# Exploring a minibinder interface with a phasin domain-containing protein

The starting design is an 85-residue minibinder with three helices, modelled against a phasin domain-containing protein from Chlamydiota.

Target sequence: MEPVNPNQPPSYNQEFNQSVELFAKSFQGYQEAGFDAQKRQYEKVMNESLTIMKQAAGAMVNSHLQNLRNQLSDDLGKYMQHPDASTKAKIQEDINQLRNSSH

Starting binder: SDELEEEVDALIEEFVDEFLEETSPGSDPEEVERRREQLIARSRSRVKRDLAEAYRAVARIFGGEMSPSLRRAFVRQTFLLAVQQ

Modelled complex:
């Protein structure tokens, strides 16, 4: 194991990984939310997480992670327009691909 | 640190105010202030605990801090969990 110096800022890879998990939690919160004001707030968290992913993947110059993040962003947009089971499943698959690809 | 705590408290107040604007239009100002104090109190301990745990995990593995953008998003998410009960 080769941890970074304890006084350095978090690696872009770790920031990417944490933003994926934050997206996943906020997507679940969005689905479970009882009313629209909560849903709008969870949507803000999802969008903030997508922005962080974009910035981190860009800083790593990692086109694969950029493409996967863009796919998640596109699928979220579709889900917001027409929330159905197939688009929900695509978002879950996108999250799994991000988890498996980020190192 | 005192600077991080001040930032977290300011974020919680911001998110509580946003939430109340969306959920309490036209409400009695005295009742809104009472609800504001309740939401801040409910959120503060949960956010500080969960953020401290996240920072320990980051420091253990990578020796770093959360970026300001990630911290803001994390605080918002944790606030929503605290008020969703």
């Amino acid at each position: 194991m080769e941890p970074v110096n304890p006084n350095q800022p978090p690696s872009y890879n770790q920031e990417f990984n944490q933003s994926v998990e934050l997206f996943a939690k906020s997507f679940q919160g969005y689905q479970e939310a009882g009313f629209d004001a909560q849903k709008r707030q969870y949507e803000k968290v999802m969008n903030e997480s997508l922005t962080i992913m974009k910035q981190a993947a860009g800083a790593m110059v990692n086109s694969h992670l950029q493409n996967l993040r863009n796919q998640l962003s596109d699928d979220l947009g579709k889900y917001m327009q027409h929330p159905d089971a197939s688009t929900k499943a695509k978002i879950q698959e996108d999250i799994n691909q991000l988890r498996n690809s980020s190192h | 640190s005192d600077e991080l705590e001040e930032e977290v408290d300011a974020l919680i107040e911001e998110f509580v105010d946003e939430f109340l604007e969306e959920t309490s239009p036209g409400s009695d100002p005295e009742e809104v202030e009472r609800r504001r104090e309740q939401l801040i109190a409910r959120s503060r301990s949960r956010v500080k605990r969960d953020l401290a745990e996240a920072y320990r995990a980051v420091a253990r593995i990578f020796g770093g801090e959360m970026s300001p953008s990630l911290r803001r998003a994390f605080v918002r998410q944790t606030f929503l969990l605290a008020v969703q009960q």

All structures and effects on binding here are computed, reflecting a prediction of the interface rather than a measurement.

The binder's third helix lies along the target's helices. Its Leu70 rests against target Gln18 and Ile52, while its Arg76, Gln77, Leu80 and Gln84 cover a surface that includes target Gln41, Tyr42 and Val45. From the first helix, binder Glu18 and Glu22 form salt bridges with target Lys44 and Arg40, respectively. The second helix and the following loop meet the target around Asn7, Pro10, Gln14 and Glu15.

## Glu22Asp

Glu22Asp, in the first helix, is predicted to be advantageous over the starting design. Aspartate keeps the salt bridge to target Arg40 and adds contact with target Ala37, while binder Leu70 picks up target Glu15. The side chain is one carbon shorter with the same charge, which may let this helix sit more snugly. The mutant becomes the best design so far.

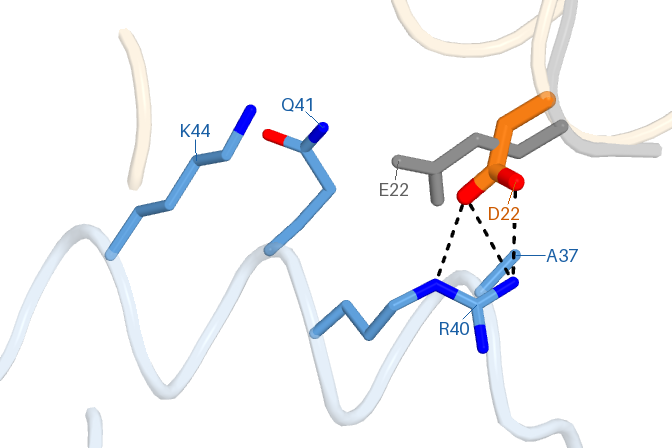
Glu22Asp, with the old side chain in gray, the new one in orange, and target Ala37, Arg40, Gln41 and Lys44 in blue. Dashes in these pictures mark polar contacts in a single prediction; the description keeps to bonds found in a majority of the models.

## Ser45Glu, Phe62Tyr and Leu80Ile

Together, Ser45Glu, Phe62Tyr and Leu80Ile are predicted to be strongly advantageous. Binder position 45, in the second helix, has no stable contact before or after. Further along, Phe62 lies against target Pro10 in the best design so far, whereas tyrosine meets target Gln14 and Gln18, polar neighbors that may suit its hydroxyl. In the third helix, Ile80 touches target Gln41 and Tyr42 just as leucine does. No swap can be credited alone, and all three carry forward.

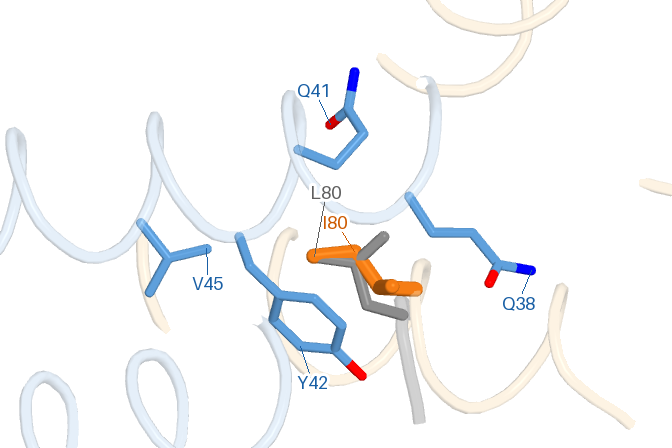
Leu80Ile beside target Gln38, Gln41, Tyr42 and Val45.

## Thr23Tyr, Glu65Arg and Ile80Tyr

The mutant with Thr23Tyr, Glu65Arg and Ile80Tyr is predicted to be severely damaging. Beforehand, binder Thr23 grazes target Ala37, loop residue Glu65 makes a backbone hydrogen bond to target Gln14, and Ile80 sits against target Gln41 and Tyr42. Afterward, the binder cannot be placed reliably. A large ring at position 80 might crowd the interface, but there are no new contacts to confirm that. The swaps are dropped.

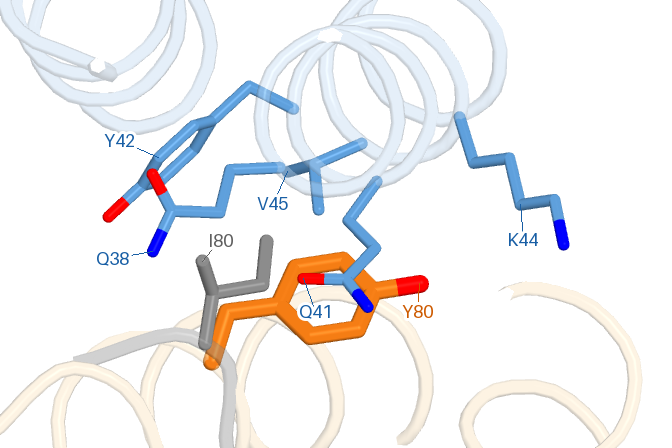
Ile80Tyr with target Gln38, Gln41, Tyr42, Lys44 and Val45.

## Ala54Phe

On its own, Ala54Phe is predicted to be damaging. This second-helix alanine makes no lasting contact, and the much larger phenylalanine only brushes target Gln18. The contacts do not explain the decline. Alanine stays.

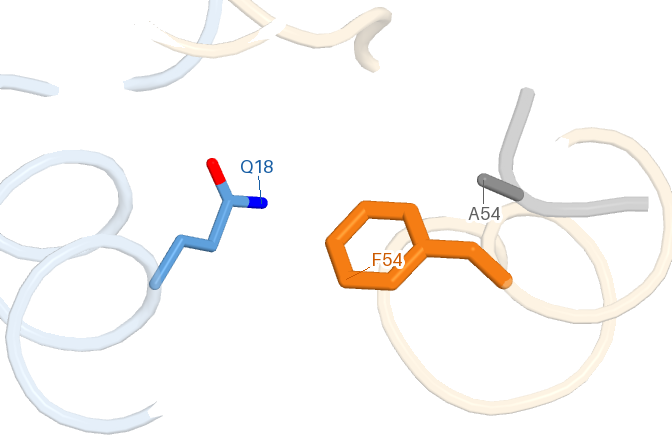
Ala54Phe near target Gln18.

## Leu70Ala

Leu70Ala is predicted to be highly damaging. Near the start of the third helix, leucine nestles against target Gln18, Ser19 and Ile52. Alanine only skims target Glu15 and Ile52, and binder Gln77 also loses its packing against target Ser26. Because this swap comes alone, it suggests that leucine's hydrophobic bulk fills a space a methyl group cannot. Leu70 is retained.

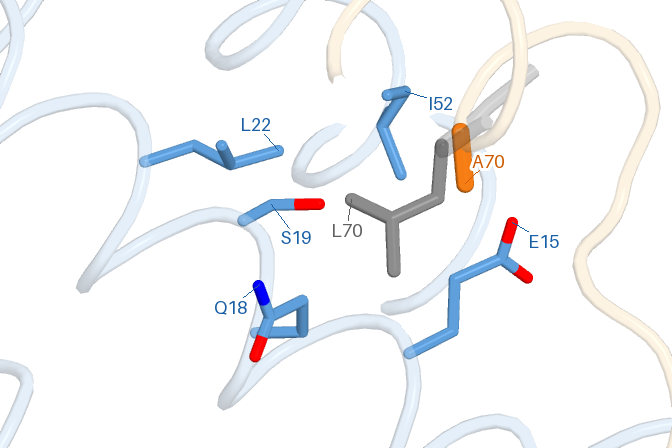
Leu70Ala among target Glu15, Gln18, Ser19, Leu22 and Ile52.

## Phe19Tyr, Asp22Glu and Gly64Ser

Combining Phe19Tyr, Asp22Glu and Gly64Ser is predicted to be advantageous. In the first helix, Tyr19 keeps phenylalanine's contact with target Ala37 and adds target Gln38. Glu22 preserves the salt bridge to target Arg40 and also leans against that residue and Ala37. In the loop, glycine only grazes target Pro6 and Gln8, while serine settles against Gln8 and hydrogen-bonds to target Gln14. Binder Gln84 gains a hydrogen bond to target Gln38.

The added polar contacts may explain the gain. Since aspartate did better when swapped alone, the return to glutamate need not be helping. All three swaps enter the best design so far.

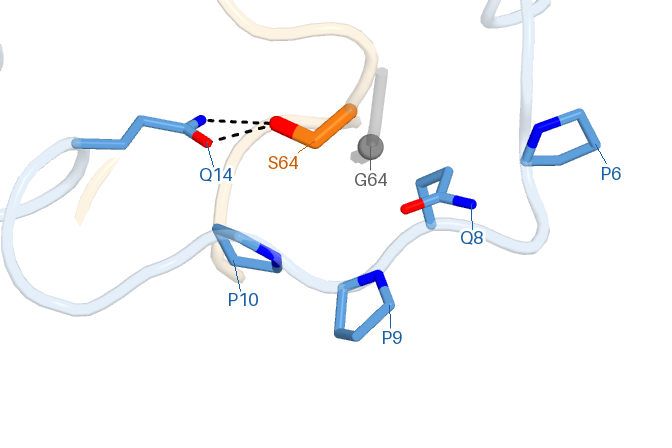
Gly64Ser alongside target Pro6, Gln8, Pro9, Pro10 and Gln14.

## Glu22Arg, Leu51Met and Phe74Leu

Glu22Arg, Leu51Met and Phe74Leu are predicted to be very damaging as a set. Arg22 still touches target Ala37 and Arg40, but the salt bridge gives way to two neighboring positive charges, a plausible penalty. Met51, in the second helix, loses leucine's contact with target Met1, although Leu74, in the third, meets target Leu22 more fully than phenylalanine does. Binder Ser64 and Glu65 also lose their hydrogen bonds to target Gln14. None of the swaps is kept.

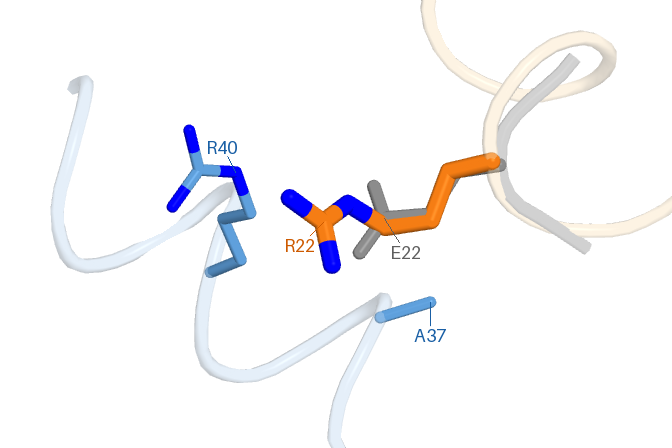
Glu22Arg next to target Ala37 and Arg40.

## Leu4Arg, Glu65Tyr and Ile80Val

The prediction for Leu4Arg, Glu65Tyr and Ile80Val is a strongly damaging effect. Early in the first helix, arginine gives up leucine's contact with target Met1. Tyr65 lies along target Gln8, Pro9 and Pro10 but lacks Glu65's backbone hydrogen bonds to target Gln8 and Gln14, so its ring may be displacing the loop. Val80 keeps isoleucine's partners and adds target Gln38, which loses its hydrogen bond with binder Gln84. Any of these changes could contribute, and the mutant is set aside.

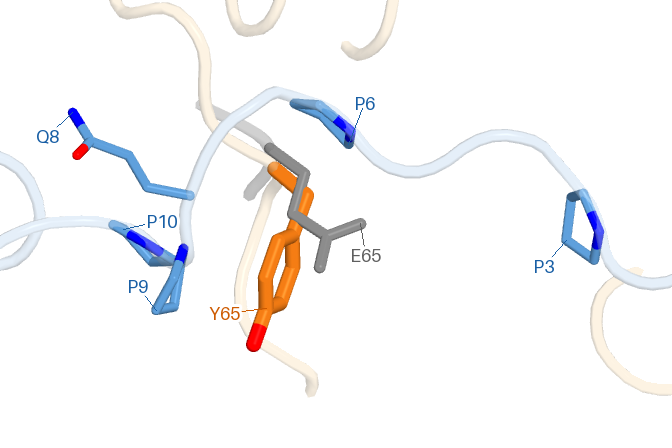
Glu65Tyr with target Pro3, Pro6, Gln8, Pro9 and Pro10.

## Tyr62Asp, Leu70Met and Ala73Leu

Introducing Tyr62Asp, Leu70Met and Ala73Leu is predicted to be severely damaging. Asp62 stays against target Gln14 and adds a hydrogen bond to target Ser11. Met70 adds target Leu22 to leucine's partners. Binder Ala73, in the third helix, touches only target Glu48, whereas leucine also reaches target Leu22, Val45 and Ser49.

Elsewhere, binder Tyr19, Glu22 and Glu65 lose contacts with target Gln38, Ala37 and Gln14, respectively. Extra bulk on the third helix may gain local contact at the expense of the overall fit. The best design so far is unchanged.

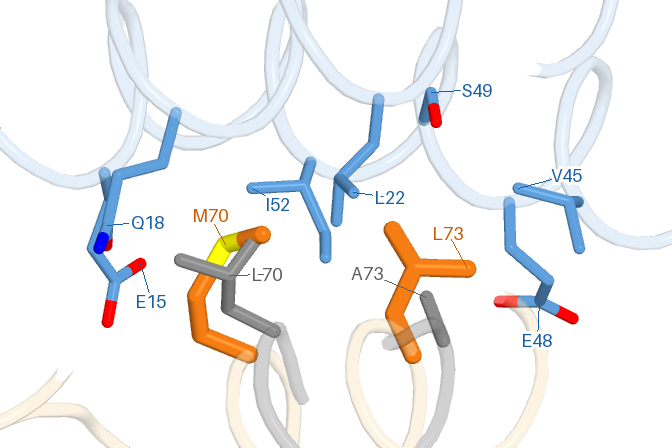
Leu70Met and Ala73Leu facing target Gln18, Leu22, Val45, Glu48, Ser49 and Ile52.

## Leu81Val

A damaging effect is predicted for Leu81Val. Either side chain at this third-helix position makes only glancing contact with target Tyr42. Nearby, binder Gln77 gains contact with that tyrosine but loses its hydrogen bond to the backbone of target Ser26, and binder Gln84 loses its bond to target Gln38. Valine is less favorable in helices and may disturb these neighbors indirectly. Leucine remains.

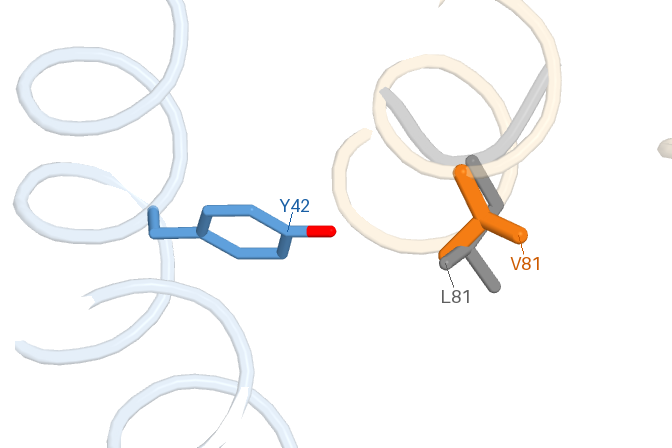
Leu81Val near target Tyr42.

## Tyr19Leu, Glu22Val and Leu51Ile

Tyr19Leu, Glu22Val and Leu51Ile together are predicted to be highly damaging. Where tyrosine covers target Ala37 and Gln38, Leu19 scarcely reaches Ala37. Val22 loses glutamate's contacts, including the salt bridge to target Arg40, and Ile51 loses target Met1. Hydrogen bonds from binder Gln77 and Gln84 to target Ser26 and Gln38 also disappear. The smaller, nonpolar residues on the first helix probably lack the reach and charge this patch favors. The swaps are discarded.

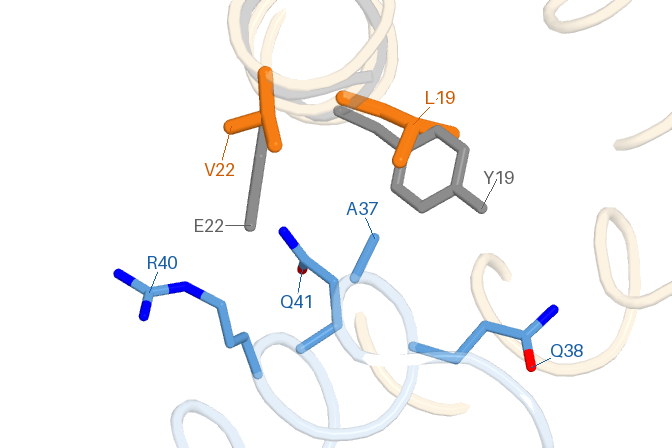
Tyr19Leu and Glu22Val opposite target Ala37, Gln38, Arg40 and Gln41.

## Ala59Phe, Ser64Met and Gln84Arg

With Ala59Phe, Ser64Met and Gln84Arg, the predicted effect is very damaging. Phe59, in the second helix, loses alanine's contact with target Val4. Met64 trades serine's contact with target Gln8 and hydrogen bond to Gln14 for packing against target Pro10 and Ser11. Arg84 gains a salt bridge to target Glu32 and keeps its hydrogen bond to target Tyr42, but loses the one to Gln38. Large residues at 59 and 64 may fit poorly beside the target's N-terminal stretch. Nothing carries forward.

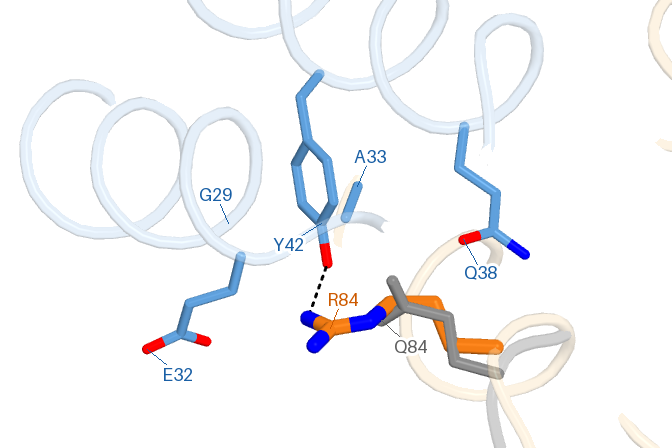
Gln84Arg among target Gly29, Glu32, Ala33, Gln38 and Tyr42.

## Ala73Glu

The single swap Ala73Glu is predicted to be severely damaging. Alanine sits directly against target Glu48, and with glutamate no dependable arrangement of the complex emerges. Charge repulsion is a likely cause, and crowding would also fit the earlier mutant containing Leu73. Alanine is kept.

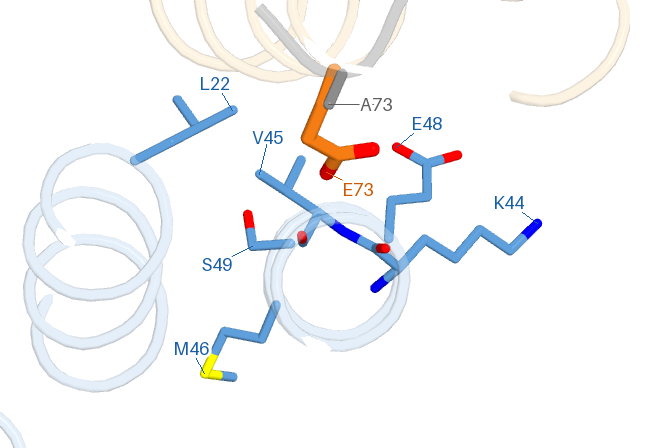
Ala73Glu overlaid on the earlier design's pose, with target Leu22, Lys44, Val45, Glu48 and Ser49.

## Ser1His, Lys48Trp and Ile80Leu

Ser1His, Lys48Trp and Ile80Leu are predicted to be strongly damaging in combination. His1 loses serine's backbone hydrogen bond to target Glu2, and Trp48, in the second helix, loses lysine's contact with target Met1. Leu80 retains target Gln41 and Tyr42, but binder Gln84 lets go of target Gln38. These losses apparently outweigh new polar contacts from binder Tyr19, Glu22 and Tyr62. The best design so far stands.

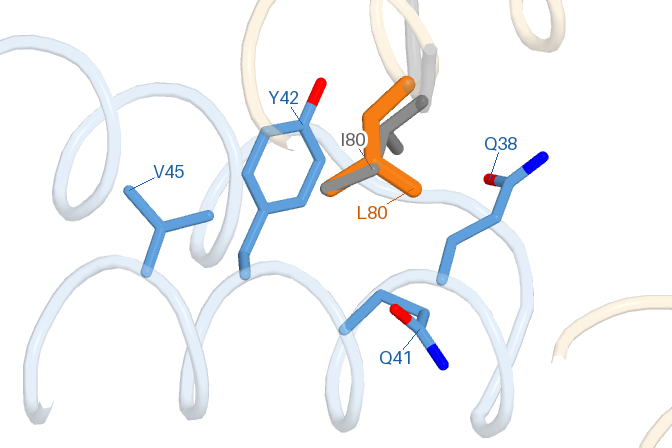
Ile80Leu beside target Gln38, Gln41, Tyr42 and Val45.

## Ser67Thr, Ala73Phe and Gln84Ser

A highly damaging result is predicted for Ser67Thr, Ala73Phe and Gln84Ser. Before the swaps, loop residue Ser67 hydrogen-bonds to target Glu15, Ala73 touches target Glu48, and Gln84 bonds to target Gln38 and Tyr42. The mutant's placement is too uncertain to read contacts from. Phenylalanine may be too large at 73, or serine too short at 84. The swaps are left behind.

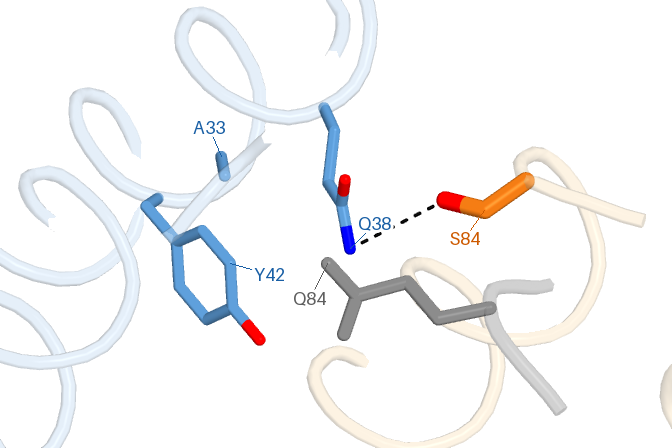
Gln84Ser with target Ala33, Gln38 and Tyr42.

## Tyr19Phe, Tyr62Leu and Leu70Asp

The combination of Tyr19Phe, Tyr62Leu and Leu70Asp is predicted to be very damaging. In the best design so far, Tyr19 meets target Ala37 and Gln38, Tyr62 meets target Gln14, and Leu70 meets target Gln18, Ser19 and Ile52. The mutant yields no trustworthy docked structure. Burying a short, charged residue at 70 is a plausible cost given Leu70Ala, though the other swaps may contribute. None is adopted.

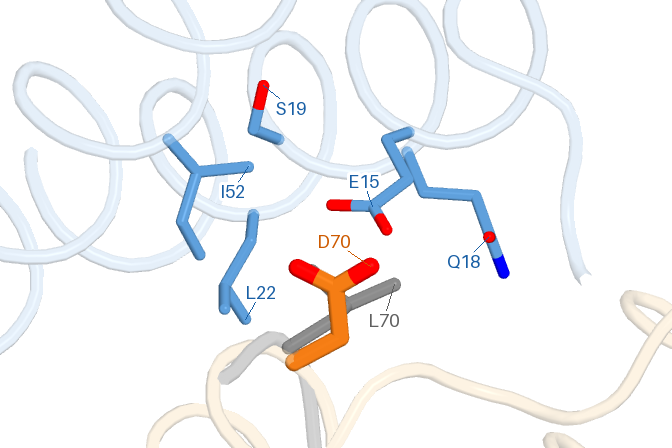
Leu70Asp overlaid on the earlier design's pose, with target Glu15, Gln18, Ser19, Leu22 and Ile52.

## The final design

The best design overall carries Phe19Tyr, Ser45Glu, Phe62Tyr, Gly64Ser and Leu80Ile, with position 22 back at glutamate. Together these swaps are predicted to be strongly advantageous over the start, and the interface is modelled with confidence.

Final binder: SDELEEEVDALIEEFVDEYLEETSPGSDPEEVERRREQLIARSRERVKRDLAEAYRAVARIYGSEMSPSLRRAFVRQTFILAVQQ

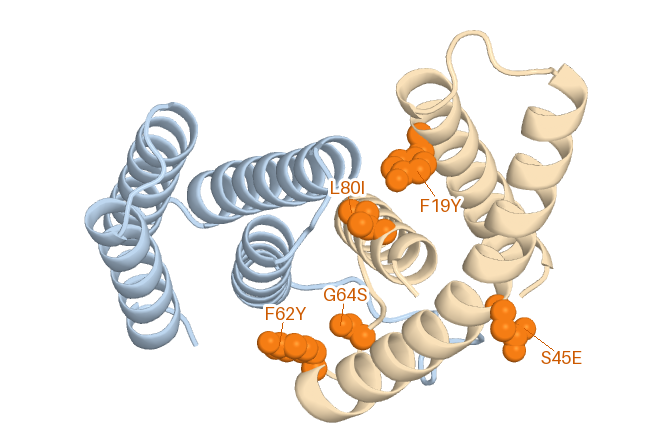
The whole final complex, with the target in pale blue, the binder in pale orange and side chains that differ from the start as orange spheres.

## What this target wants from a binder

The predictions favor a closely fitted third helix. Single swaps give the clearest evidence, supporting hydrophobic leucine at binder position 70 against target Ile52, small alanine at 73 against target Glu48, and leucine at 81. Binder Ile80 and the hydrogen-bonding Gln77 and Gln84 extend this face, while Arg72 and Arg76 pair with target Glu48, although none of these is tested alone.

On the first helix, the favored pattern is acidic residues at 18 and 22, opposite target Lys44 and Arg40, with an aromatic residue at 19. Binder Tyr62, a small polar Ser64 and the backbone of Glu65 gather around target Gln14, while binder Leu4, Lys48 and Leu51 surround target Met1. Most of this evidence comes from grouped swaps and is less certain.

The predictions argue against shrinking or charging position 70, adding bulk or negative charge at 73, removing the acid at 22, and placing large side chains at 54 or 64. Several mutants gain contacts and still fare much worse, so a new contact is best weighed against what it displaces across the interface.